# Reading a minibinder's grip on a Rieske domain-containing protein

## What surface does the binder cover?

The target is a Rieske domain-containing protein from Clupeocephala, a large group of bony fishes. The binder covers a patch of strands and loops where greasy side chains lie among many positively charged ones. Such a surface offers two kinds of hold: burial of nonpolar groups, and pairing of opposite charges.

Every structure and every change in binding described here is computed; nothing was measured in the lab. Whether any of these designs really binds is unknown.

Target sequence: MTAHSSKTVLSLDSEAVLSLKDGINFKKSPDDAKCYIIYKENGELKACKNQCKHQGGLFIKDIEDLDGRTVRCTKHFWKLNVSTMQYVNPPDSFTQDELVPSSSCPFLWPSKSDMRNTV

Starting minibinder sequence: QSSSSGAAGAGHLTISVSEALIRLDIIREKIDKYDSFSSKRKDRLLFRMLRFFRRNGIASDDHLQDFIVAETAAELRAAFERMFADFLRQQ

Predicted structure:
């Protein structure tokens, strides 16, 4: 039985991985044509969909906060800390759904429906 | 009312089509200088462009995503021209 049929929402080839800057990166997935946020710190990656939980607005880097960890929604200005996946404004009300990478490849993020239980 | 003047954008625009075209030309000129901007100025331009496009119904979400992922003047200009062609087609 092959596991190669699992669906991926985001994958980075070697060139895309090399292009990642420390901090916040925006990448468009070729599979669904949607934008994702990839946060890089100390060689580790976190990823989430570029879609605000409030009403689906797109995030950009927050021009008022220069810590390198905050994005702001363009619709209603909700703020998300992408190092913690916690909304800062409004505080403590919501978290962003962090993508879970493949256990065999940290640059592959499968869809939730393809996540497999182990033991 | 002018909001439905045969160009669907009149229901989305808060300014005249002529003024929108002038502002879009100004934005195009700034995009061509993007590679020379500081990181903070790049972020500010992106914020102002997306706010203008969203408030005036000029760009789809797919167009806006292309601006957000762009890293160079050339990529921004390509995204801009795709959006602009669709905007004109709808007028």
């Amino acid at each position: 039985m092959t596991a190669h049929s699992s669906k991926t929402v985001l994958s980075l080839d070697s060139e895309a991985v090399l292009s990642l800057k420390d901090g916040i990166n925006f990448k468009k997935s070729p599979d669904d044509a949607k934008c994702y946020i990839i946060y890089k710190e100390n060689g580790e990656l976190k990823a989430c969909k570029n879609q605000c939980k409030h009403q689906g607005g797109l995030f950009i880097k927050d021009i008022e906060d220069l810590d390198g960890r905050t994005v702001r929604c363009t619709k209603h200005f909700w703020k998300l800390n992408v190092s913690t996946m916690q909304y800062v404004n409004p505080p403590d009300s919501f978290t962003q759904d962090e993508l879970v990478p493949s256990s065999s490849c940290p640059f592959l993020w499968p869809s939730k429906s393809d996540m497999r239980n182990t033991v | 009312q002018s909001s439905s003047s045969g160009a669907a954008g009149a229901g989305h625009l808060t300014i005249s089509v002529s003024e929108a075209l002038i502002r879009l030309d100004i934005i195009r000129e700034k995009i061509d200088k993007y590679d020379s901007f500081s990181s903070k100025r790049k972020d500010r331009l992106l914020f102002r462009m997306l706010r203008f496009f969203r408030r005036n119904g000029i760009a789809s979400d797919d167009h806006l995503q292309d601006f957000i992922v762009a890293e160079t003047a050339a990529e921004l200009r390509a995204a801009f021209e795709r959006m602009f062609a669709d905007f004109l087609r709808q007028q």

## How does the starting design sit on it?

Two binder helices do most of the work. On helix 3, Asp43 lies against target Lys61, Leu46 and Phe47 cover target Ile60, and Arg54 reaches target Thr74 and Lys75. On helix 4, Leu64, Ile68 and Val69 cover a greasy area around target Phe26, Leu58 and Ile60, while Asp62 and Asp66 form salt bridges with target Lys34 and Lys28. Gln65 hydrogen-bonds to the backbone of target Cys35.

In each question below, the mutated residues belong to the binder. Each design is compared with the working design, meaning the best so far.

## F47Y and I68S

Phe47 rests on target Ile60 and Phe77. Ile68 is buried against target Phe26, Leu58 and Ile60. Does the pair F47Y and I68S improve binding, or is it a liability?

Prediction: it's a liability, and the working design stays as it was. Tyr47 keeps its neighbors and adds target Ile63, but Ser68 makes only slight contact where Ile68 was buried. A likely reason is that a small, polar serine covers greasy surface poorly.

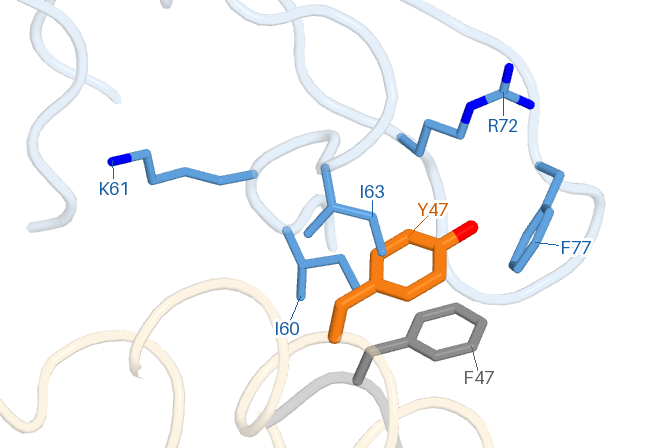
Close-up of F47Y beside target Ile60, Ile63, Arg72 and Phe77, with the old side chain gray, the new one orange and the target's residues blue. These views use one predicted model apiece and draw its polar contacts as dashes; the description keeps to bonds found in a majority of the models.

## D43E, L64Y and Q65A

Asp43 lies against target Lys61, and Leu64 against target Leu58. Gln65 touches target Lys34, Cys35 and Leu58 and hydrogen-bonds to the backbone of Cys35. Is binding lost with D43E, L64Y and Q65A together?

Prediction: yes, binding declines, and the working design is unchanged. Glu43 and Tyr64 keep the old contacts, but Ala65 retains only Cys35. Alanine's side chain cannot hydrogen-bond, which may explain part of the loss, though the three mutations are not separated.

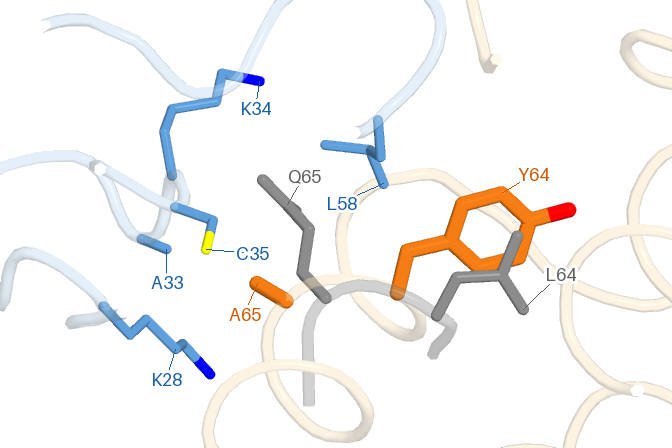
Close-up of Q65A and L64Y near target Lys34, Cys35 and Leu58.

## D43W and E71Y

Asp43 still lies against target Lys61. Glu71, in a loop, comes only marginally near target Lys21 and Lys27. Give a verdict on D43W with E71Y: tighter, looser, or same binding?

Prediction: much looser; the working design stands. The model finds no reliable placement for this design, so its new contacts can't be read. Both mutations remove a negative charge near target lysines, a plausible cause.

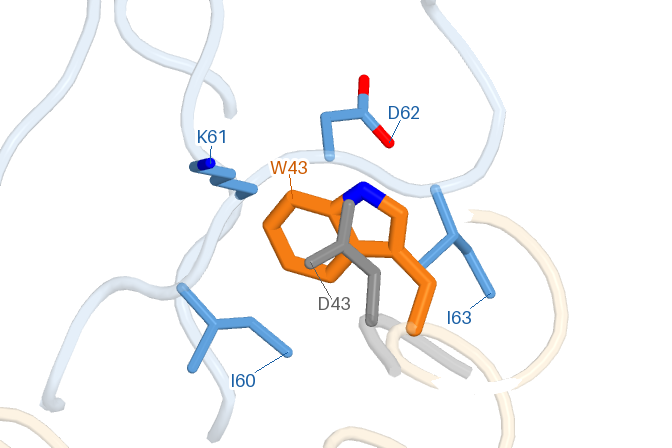
Close-up of D43W, laid onto the earlier design's pose, near target Ile60, Lys61 and Ile63.

## F47Y and R54Y

Phe47 covers target Ile60 and Phe77. Arg54 hydrogen-bonds to target Thr74 and leans on target Lys75, a residue of like charge. Where does the variant with F47Y and R54Y land relative to the working design?

Prediction: on par, so it is not carried forward. Tyr47 touches target Ile60 and Ile63 and hydrogen-bonds to target Arg72, while Tyr54 still covers Lys75. Perhaps removing the like charge at 54 offsets losing its hydrogen bond.

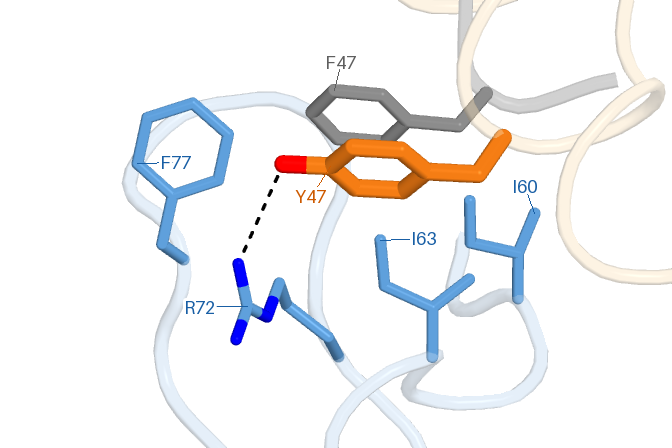
Close-up of F47Y with target Ile60, Ile63, Arg72 and Phe77.

## F47R and R54Y

The same two residues change again, from the same starting contacts, but position 47 now receives arginine. Would you expect F47R with R54Y to help this binder engage the target?

Prediction: yes, it should help, and this becomes the working design. Arg47 lies along target Ile60 and Ile63, and Tyr54 covers target Lys75. Since R54Y is shared with the previous design, the comparison favors arginine over tyrosine at 47 when Tyr54 is present. The contacts don't explain why, as Arg47 also sits near the like charge of target Arg72.

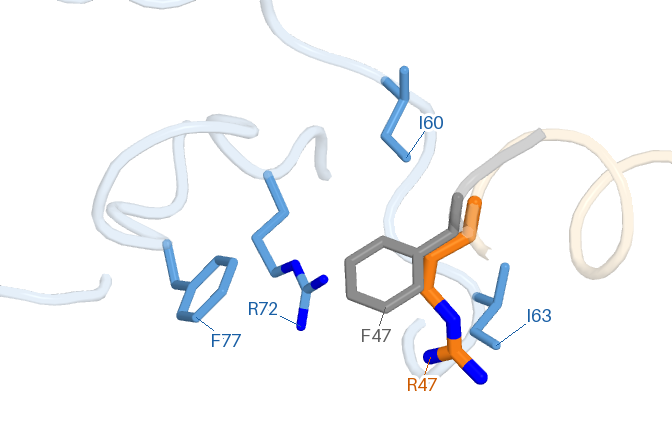
Close-up of F47R with target Ile60, Ile63, Arg72 and Phe77.

## R47F, Y54M and E71F

In the working design, Arg47 touches target Ile60 and Ile63, Tyr54 covers target Lys75, and Glu71 forms a salt bridge with target Lys27. Does the trio R47F, Y54M and E71F improve binding, or is it a liability?

Prediction: it's a serious liability, and the working design is kept. Phe47 covers target Ile60, Arg72 and Phe77, and Met54 still covers Lys75, but Phe71 makes only faint contact near Lys27. Losing that salt bridge is a likely contributor, since phenylalanine carries no charge.

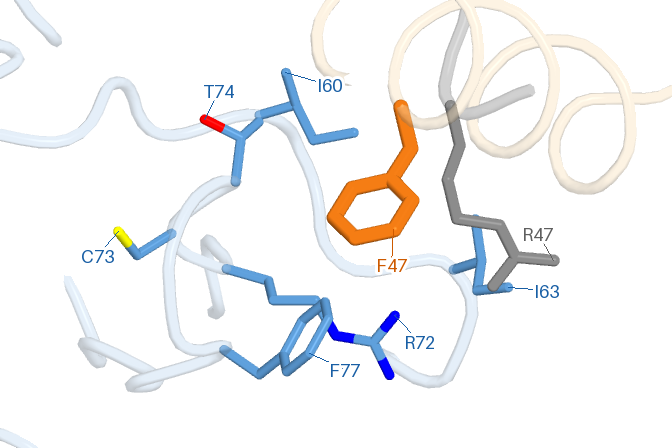
Close-up of R47F with target Ile60, Ile63, Arg72 and Phe77.

## D61N and E71I

Asp61, on helix 4, only grazes target Leu58 and Lys75. Glu71 holds its salt bridge with target Lys27. Is binding lost with D61N and E71I?

Prediction: yes, binding declines sharply, and the working design remains. No trustworthy placement emerges, so no new contacts can be described. Both mutations remove a negative charge close to a target lysine, which may be why.

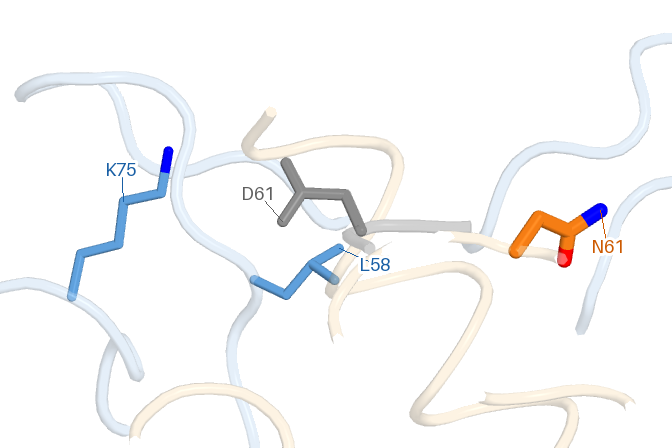
Close-up of D61N, laid onto the earlier design's pose, with target Leu58 and Lys75.

## I31V and K40R

Ile31, on helix 2, and Lys40, on helix 3, have no steady contact with the target. Give a verdict on I31V with K40R: tighter, looser, or same binding?

Prediction: tighter, and this becomes the working design. Val31 still touches nothing on the target, while Arg40 comes lightly near target Ile63 and Leu66. Arginine keeps lysine's positive charge, so charge alone doesn't account for the gain, and such slight contacts explain little of it.

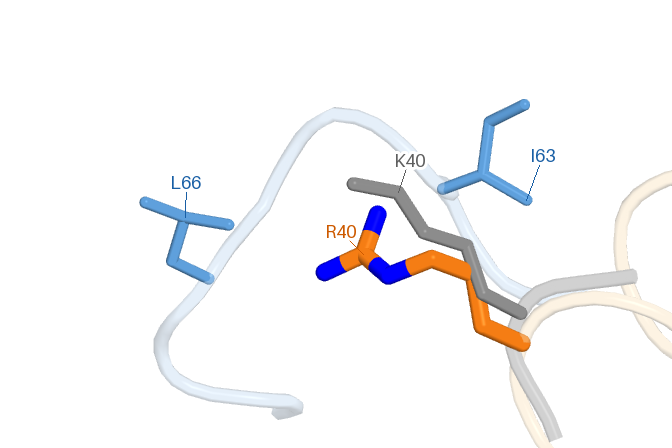
Close-up of K40R near target Ile63 and Leu66.

## R51F, I68E and V69T

Arg51 has no steady target contact. Ile68 is buried against target Phe26, Leu58 and Ile60, and Val69 against target Phe26, Lys27, Lys28 and Cys35. Where does the variant with R51F, I68E and V69T land relative to the working design?

Prediction: far below it, so the working design holds. The binder shifts on the target. Phe51 covers target Ile63, Glu68 keeps Phe26 and hydrogen-bonds to target Asn50, and Thr69 loses Lys28 and Cys35. Charge at 68 and added polarity at 69 probably suit this greasy area poorly.

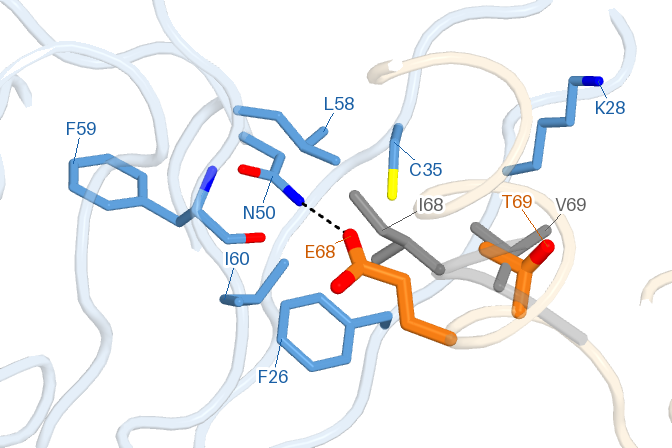
Close-up of I68E and V69T around target Phe26, Cys35, Asn50, Leu58 and Ile60.

## S4G, L50V and F67M

Ser4 and Phe67 have no steady target contact, and Leu50 only brushes target Ile60 and Thr74. Would you expect S4G, L50V and F67M to help this binder engage the target?

Prediction: yes, it should help, and this becomes the working design. Val50 now sits firmly against target Ile60 and Thr74. Elsewhere, Asp43 gains a salt bridge with target Lys61, and Tyr54 moves from target Lys75 to Thr74, where Leu64 joins it. The smaller valine may allow a closer fit, but the mutations came together.

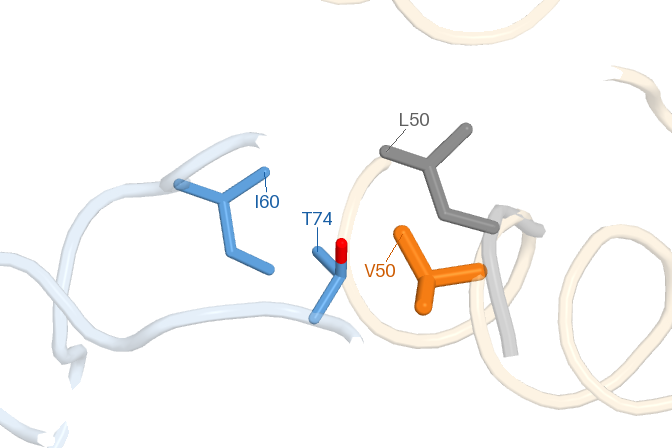
Close-up of L50V with target Ile60 and Thr74.

## Y54R and D61L

Tyr54 now covers target Thr74, and Asp61 still grazes target Leu58 and Lys75. Does Y54R with D61L improve binding, or is it a liability?

Prediction: it's a liability, and the working design is retained. Arg54 touches target Thr74 and Lys75, and Leu61 covers target Leu58. Val50 loses Ile60, and Leu64 loses Thr74. The likely problem is charge: an arginine is added beside Lys75 while a nearby aspartate is removed.

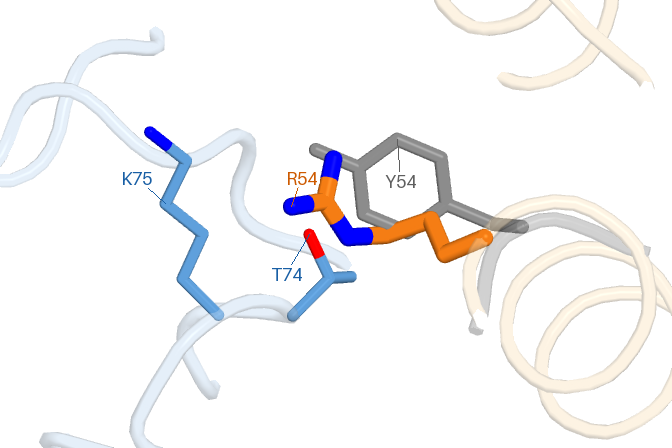
Close-up of Y54R with target Thr74 and Lys75.

## D43E and Y54H

Asp43 both lies against target Lys61 and forms a salt bridge with it. Tyr54 covers target Thr74. Is binding lost with D43E and Y54H?

Prediction: yes, heavily, so nothing is carried forward. Glu43 keeps the salt bridge, and His54 touches target Thr74 and Lys75, yet Leu64 no longer reaches Thr74. These contacts don't account for so large a drop.

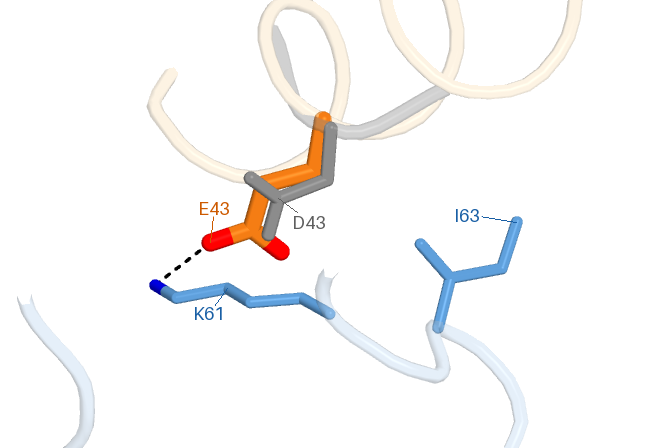
Close-up of D43E with target Lys61 and Ile63.

## L64Q, I68A and V69I

Leu64 covers target Leu58 and Thr74. Ile68 and Val69 fill the greasy area around target Phe26, Leu58, Ile60 and Cys35. Give a verdict on L64Q, I68A and V69I together: tighter, looser, or same binding?

Prediction: much looser, with the working design unchanged. The placement is too uncertain to read any contacts. Glutamine is more polar than leucine and alanine smaller than isoleucine, so reduced greasy burial is a reasonable inference.

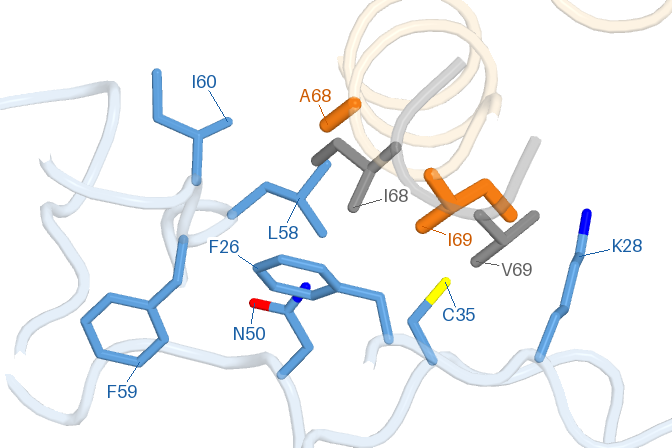
Close-up of I68A and V69I around target Phe26, Cys35, Leu58 and Ile60.

## D43L and D61Q

Asp43 holds its salt bridge with target Lys61, and Asp61 grazes target Leu58 and Lys75. Where does the variant with D43L and D61Q land relative to the working design?

Prediction: below it, so the working design stays. The binder shifts. Leu43 covers target Lys61 and Ile63, and Gln61 covers target Leu58 and hydrogen-bonds to the backbone of target Gly56. Those additions don't make up the difference, perhaps because uncharged leucine cannot pair with Lys61.

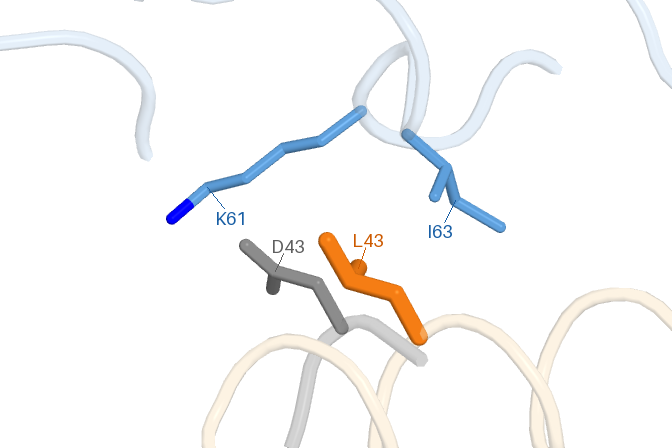
Close-up of D43L with target Lys61 and Ile63.

## R40I and I68L

Arg40 now hydrogen-bonds to the backbone of target Ile63, and Ile68 is buried against target Phe26, Leu58 and Ile60. Would you expect R40I with I68L to help this binder engage the target?

Prediction: no, it should hinder engagement, and the working design persists. Ile40 has no steady contact, and Leu68 keeps Phe26 and Ile60 but loses Leu58. Isoleucine's side chain cannot hydrogen-bond, a probable part of the cost.

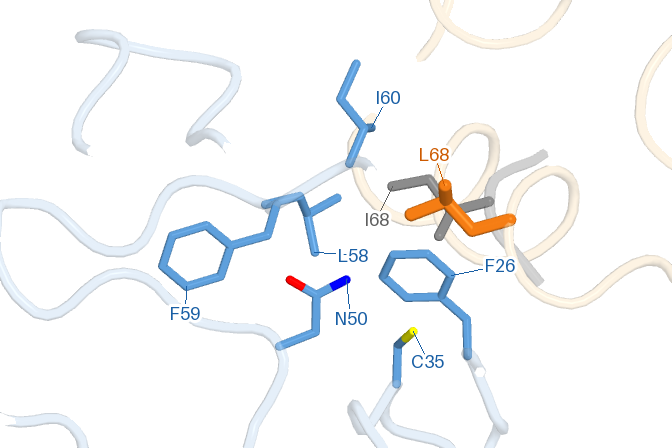
Close-up of I68L with target Phe26, Leu58 and Ile60.

## D43E and R44L

Asp43 pairs with target Lys61, and Arg44 only skims target Ile63. Does D43E with R44L improve binding, or is it a liability?

Prediction: it's a liability, and the working design is not replaced. Glu43 keeps its salt bridge and Leu44 covers Ile63, but Val50 loses target Ile60, and both Tyr54 and Leu64 lose target Thr74. One inference is that local greasy contact at 44 doesn't repay those losses.

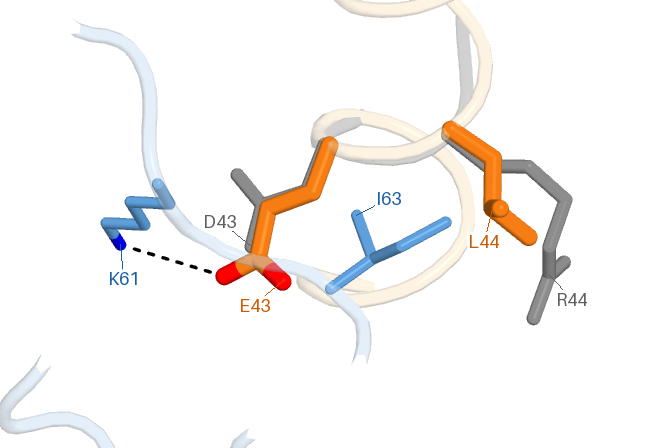
Close-up of D43E and R44L with target Lys61 and Ile63.

## R40L and R55H

Arg40 hydrogen-bonds to the backbone of target Ile63. Arg55, in a loop, does the same with the backbone of target Thr74 and Lys75, and also covers target Phe77. Is binding lost with R40L and R55H?

Prediction: yes, by a wide margin, so the working design continues. Leu40 has no steady contact, and His55 only skims Thr74. Leucine cannot hydrogen-bond through its side chain and histidine is shorter than arginine, which probably explains the lost contacts.

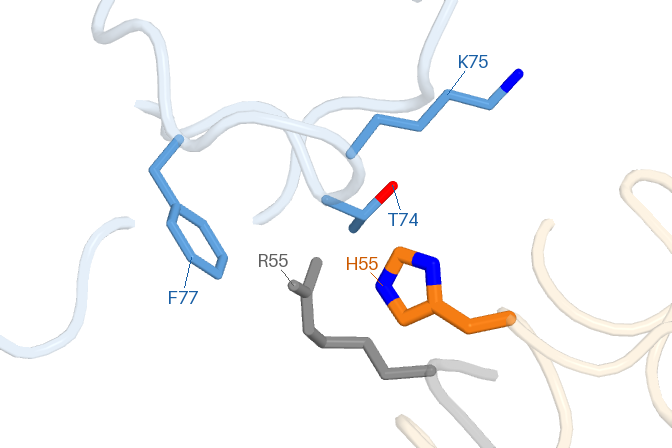
Close-up of R55H with target Thr74, Lys75 and Phe77.

## R55F, Q65Y and V69L

Arg55 keeps the contacts just described. Gln65 hydrogen-bonds to the backbone of target Ala33 and Cys35, and Val69 covers target Phe26, Lys27, Lys28 and Cys35. Give a verdict on R55F, Q65Y and V69L: tighter, looser, or same binding?

Prediction: much looser, and the working design stays put. With no dependable placement, the new contacts are unknown. Phenylalanine's side chain cannot replace arginine's hydrogen bonds, which may contribute.

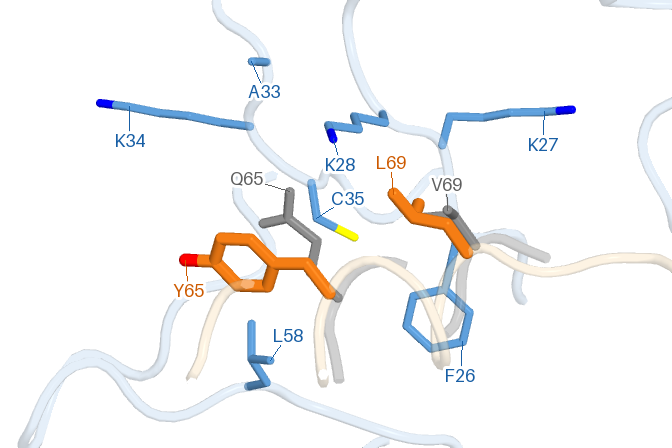
Close-up of Q65Y and V69L around target Phe26, Lys28, Ala33, Lys34 and Cys35.

## R55K, L64T and I68Y

Arg55 holds target Thr74, Lys75 and Phe77, Leu64 covers target Leu58 and Thr74, and Ile68 is buried against target Phe26, Leu58 and Ile60. Where does the variant with R55K, L64T and I68Y land relative to the working design?

Prediction: far below it, so the working design is again kept. The model can't settle on a placement. Threonine is smaller and more polar than leucine, and tyrosine bulkier than isoleucine, so a poorer greasy fit is likely.

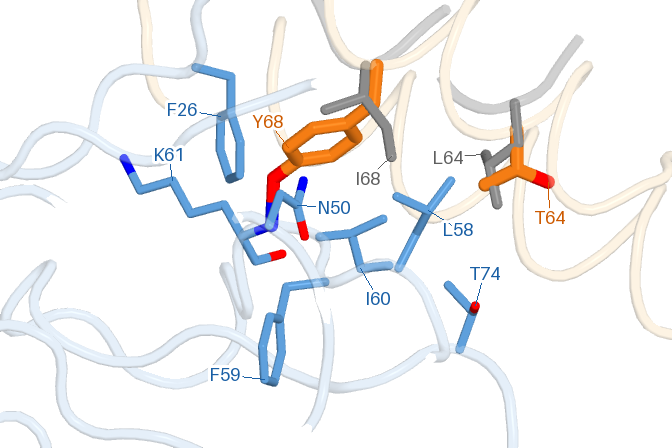
Close-up of I68Y and L64T around target Phe26, Leu58, Ile60 and Thr74.

## Which design comes out best?

The best is the working design that gained S4G, L50V and F67M, on top of F47R, R54Y, I31V and K40R. Its predicted binding is far better than the starting design's, and its modelled interface is confident. Arg47 now also forms a salt bridge with target Glu64.

Final minibinder sequence: QSSGSGAAGAGHLTISVSEALIRLDIIREKVDKYDSFSSRRKDRLLRRMVRFFYRNGIASDDHLQDMIVAETAAELRAAFERMFADFLRQQ

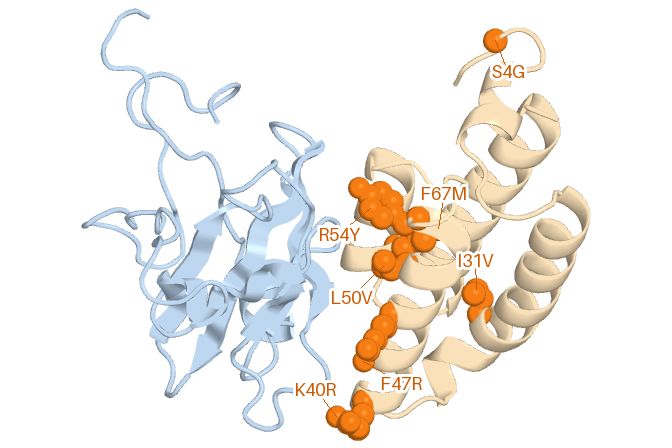
The whole final complex, with the target pale blue, the binder pale orange and the side chains that differ from the start shown as orange spheres.

## What does this target want from a binder?

At its greasy center, around target Phe26, Leu58 and Ile60, the predictions favor Leu64, Ile68 and Val69. Polar, charged, smaller and bulkier replacements all appear in designs that fare worse. Even the closely related I68L, V69I and V69L do, though always alongside other mutations. Leu46 also covers Ile60 but was never varied.

Around the target's lysines, the predictions favor acids. Asp43 faces Lys61, Asp66 faces Lys28, and Glu71 faces Lys27. Every replacement tried at 43 or 71 belongs to a losing design, and even D43E never appears in a winning one. Asp66 was not tested. Asp61 makes little contact, yet no design that changes it wins.

For hydrogen bonds to the target's backbone, the favored residues are Arg40 at Ile63, Arg55 at Thr74 and Lys75, and Gln65 at Ala33 and Cys35. Designs replacing Arg55 fare especially badly, even with lysine, though never with that mutation alone.

Near target Thr74, the best design uses Val50 and Tyr54; methionine, arginine and histidine at 54 all come in losing combinations. At 47, arginine is favored over tyrosine in an otherwise matched comparison.

What to avoid, then, is removing acids that face lysines, putting polar or poorly fitting side chains into the greasy center, and giving up the side chains that hold the target's backbone. Most mutations were tested in groups, so these are leanings of the predictions, not proven rules for single residues.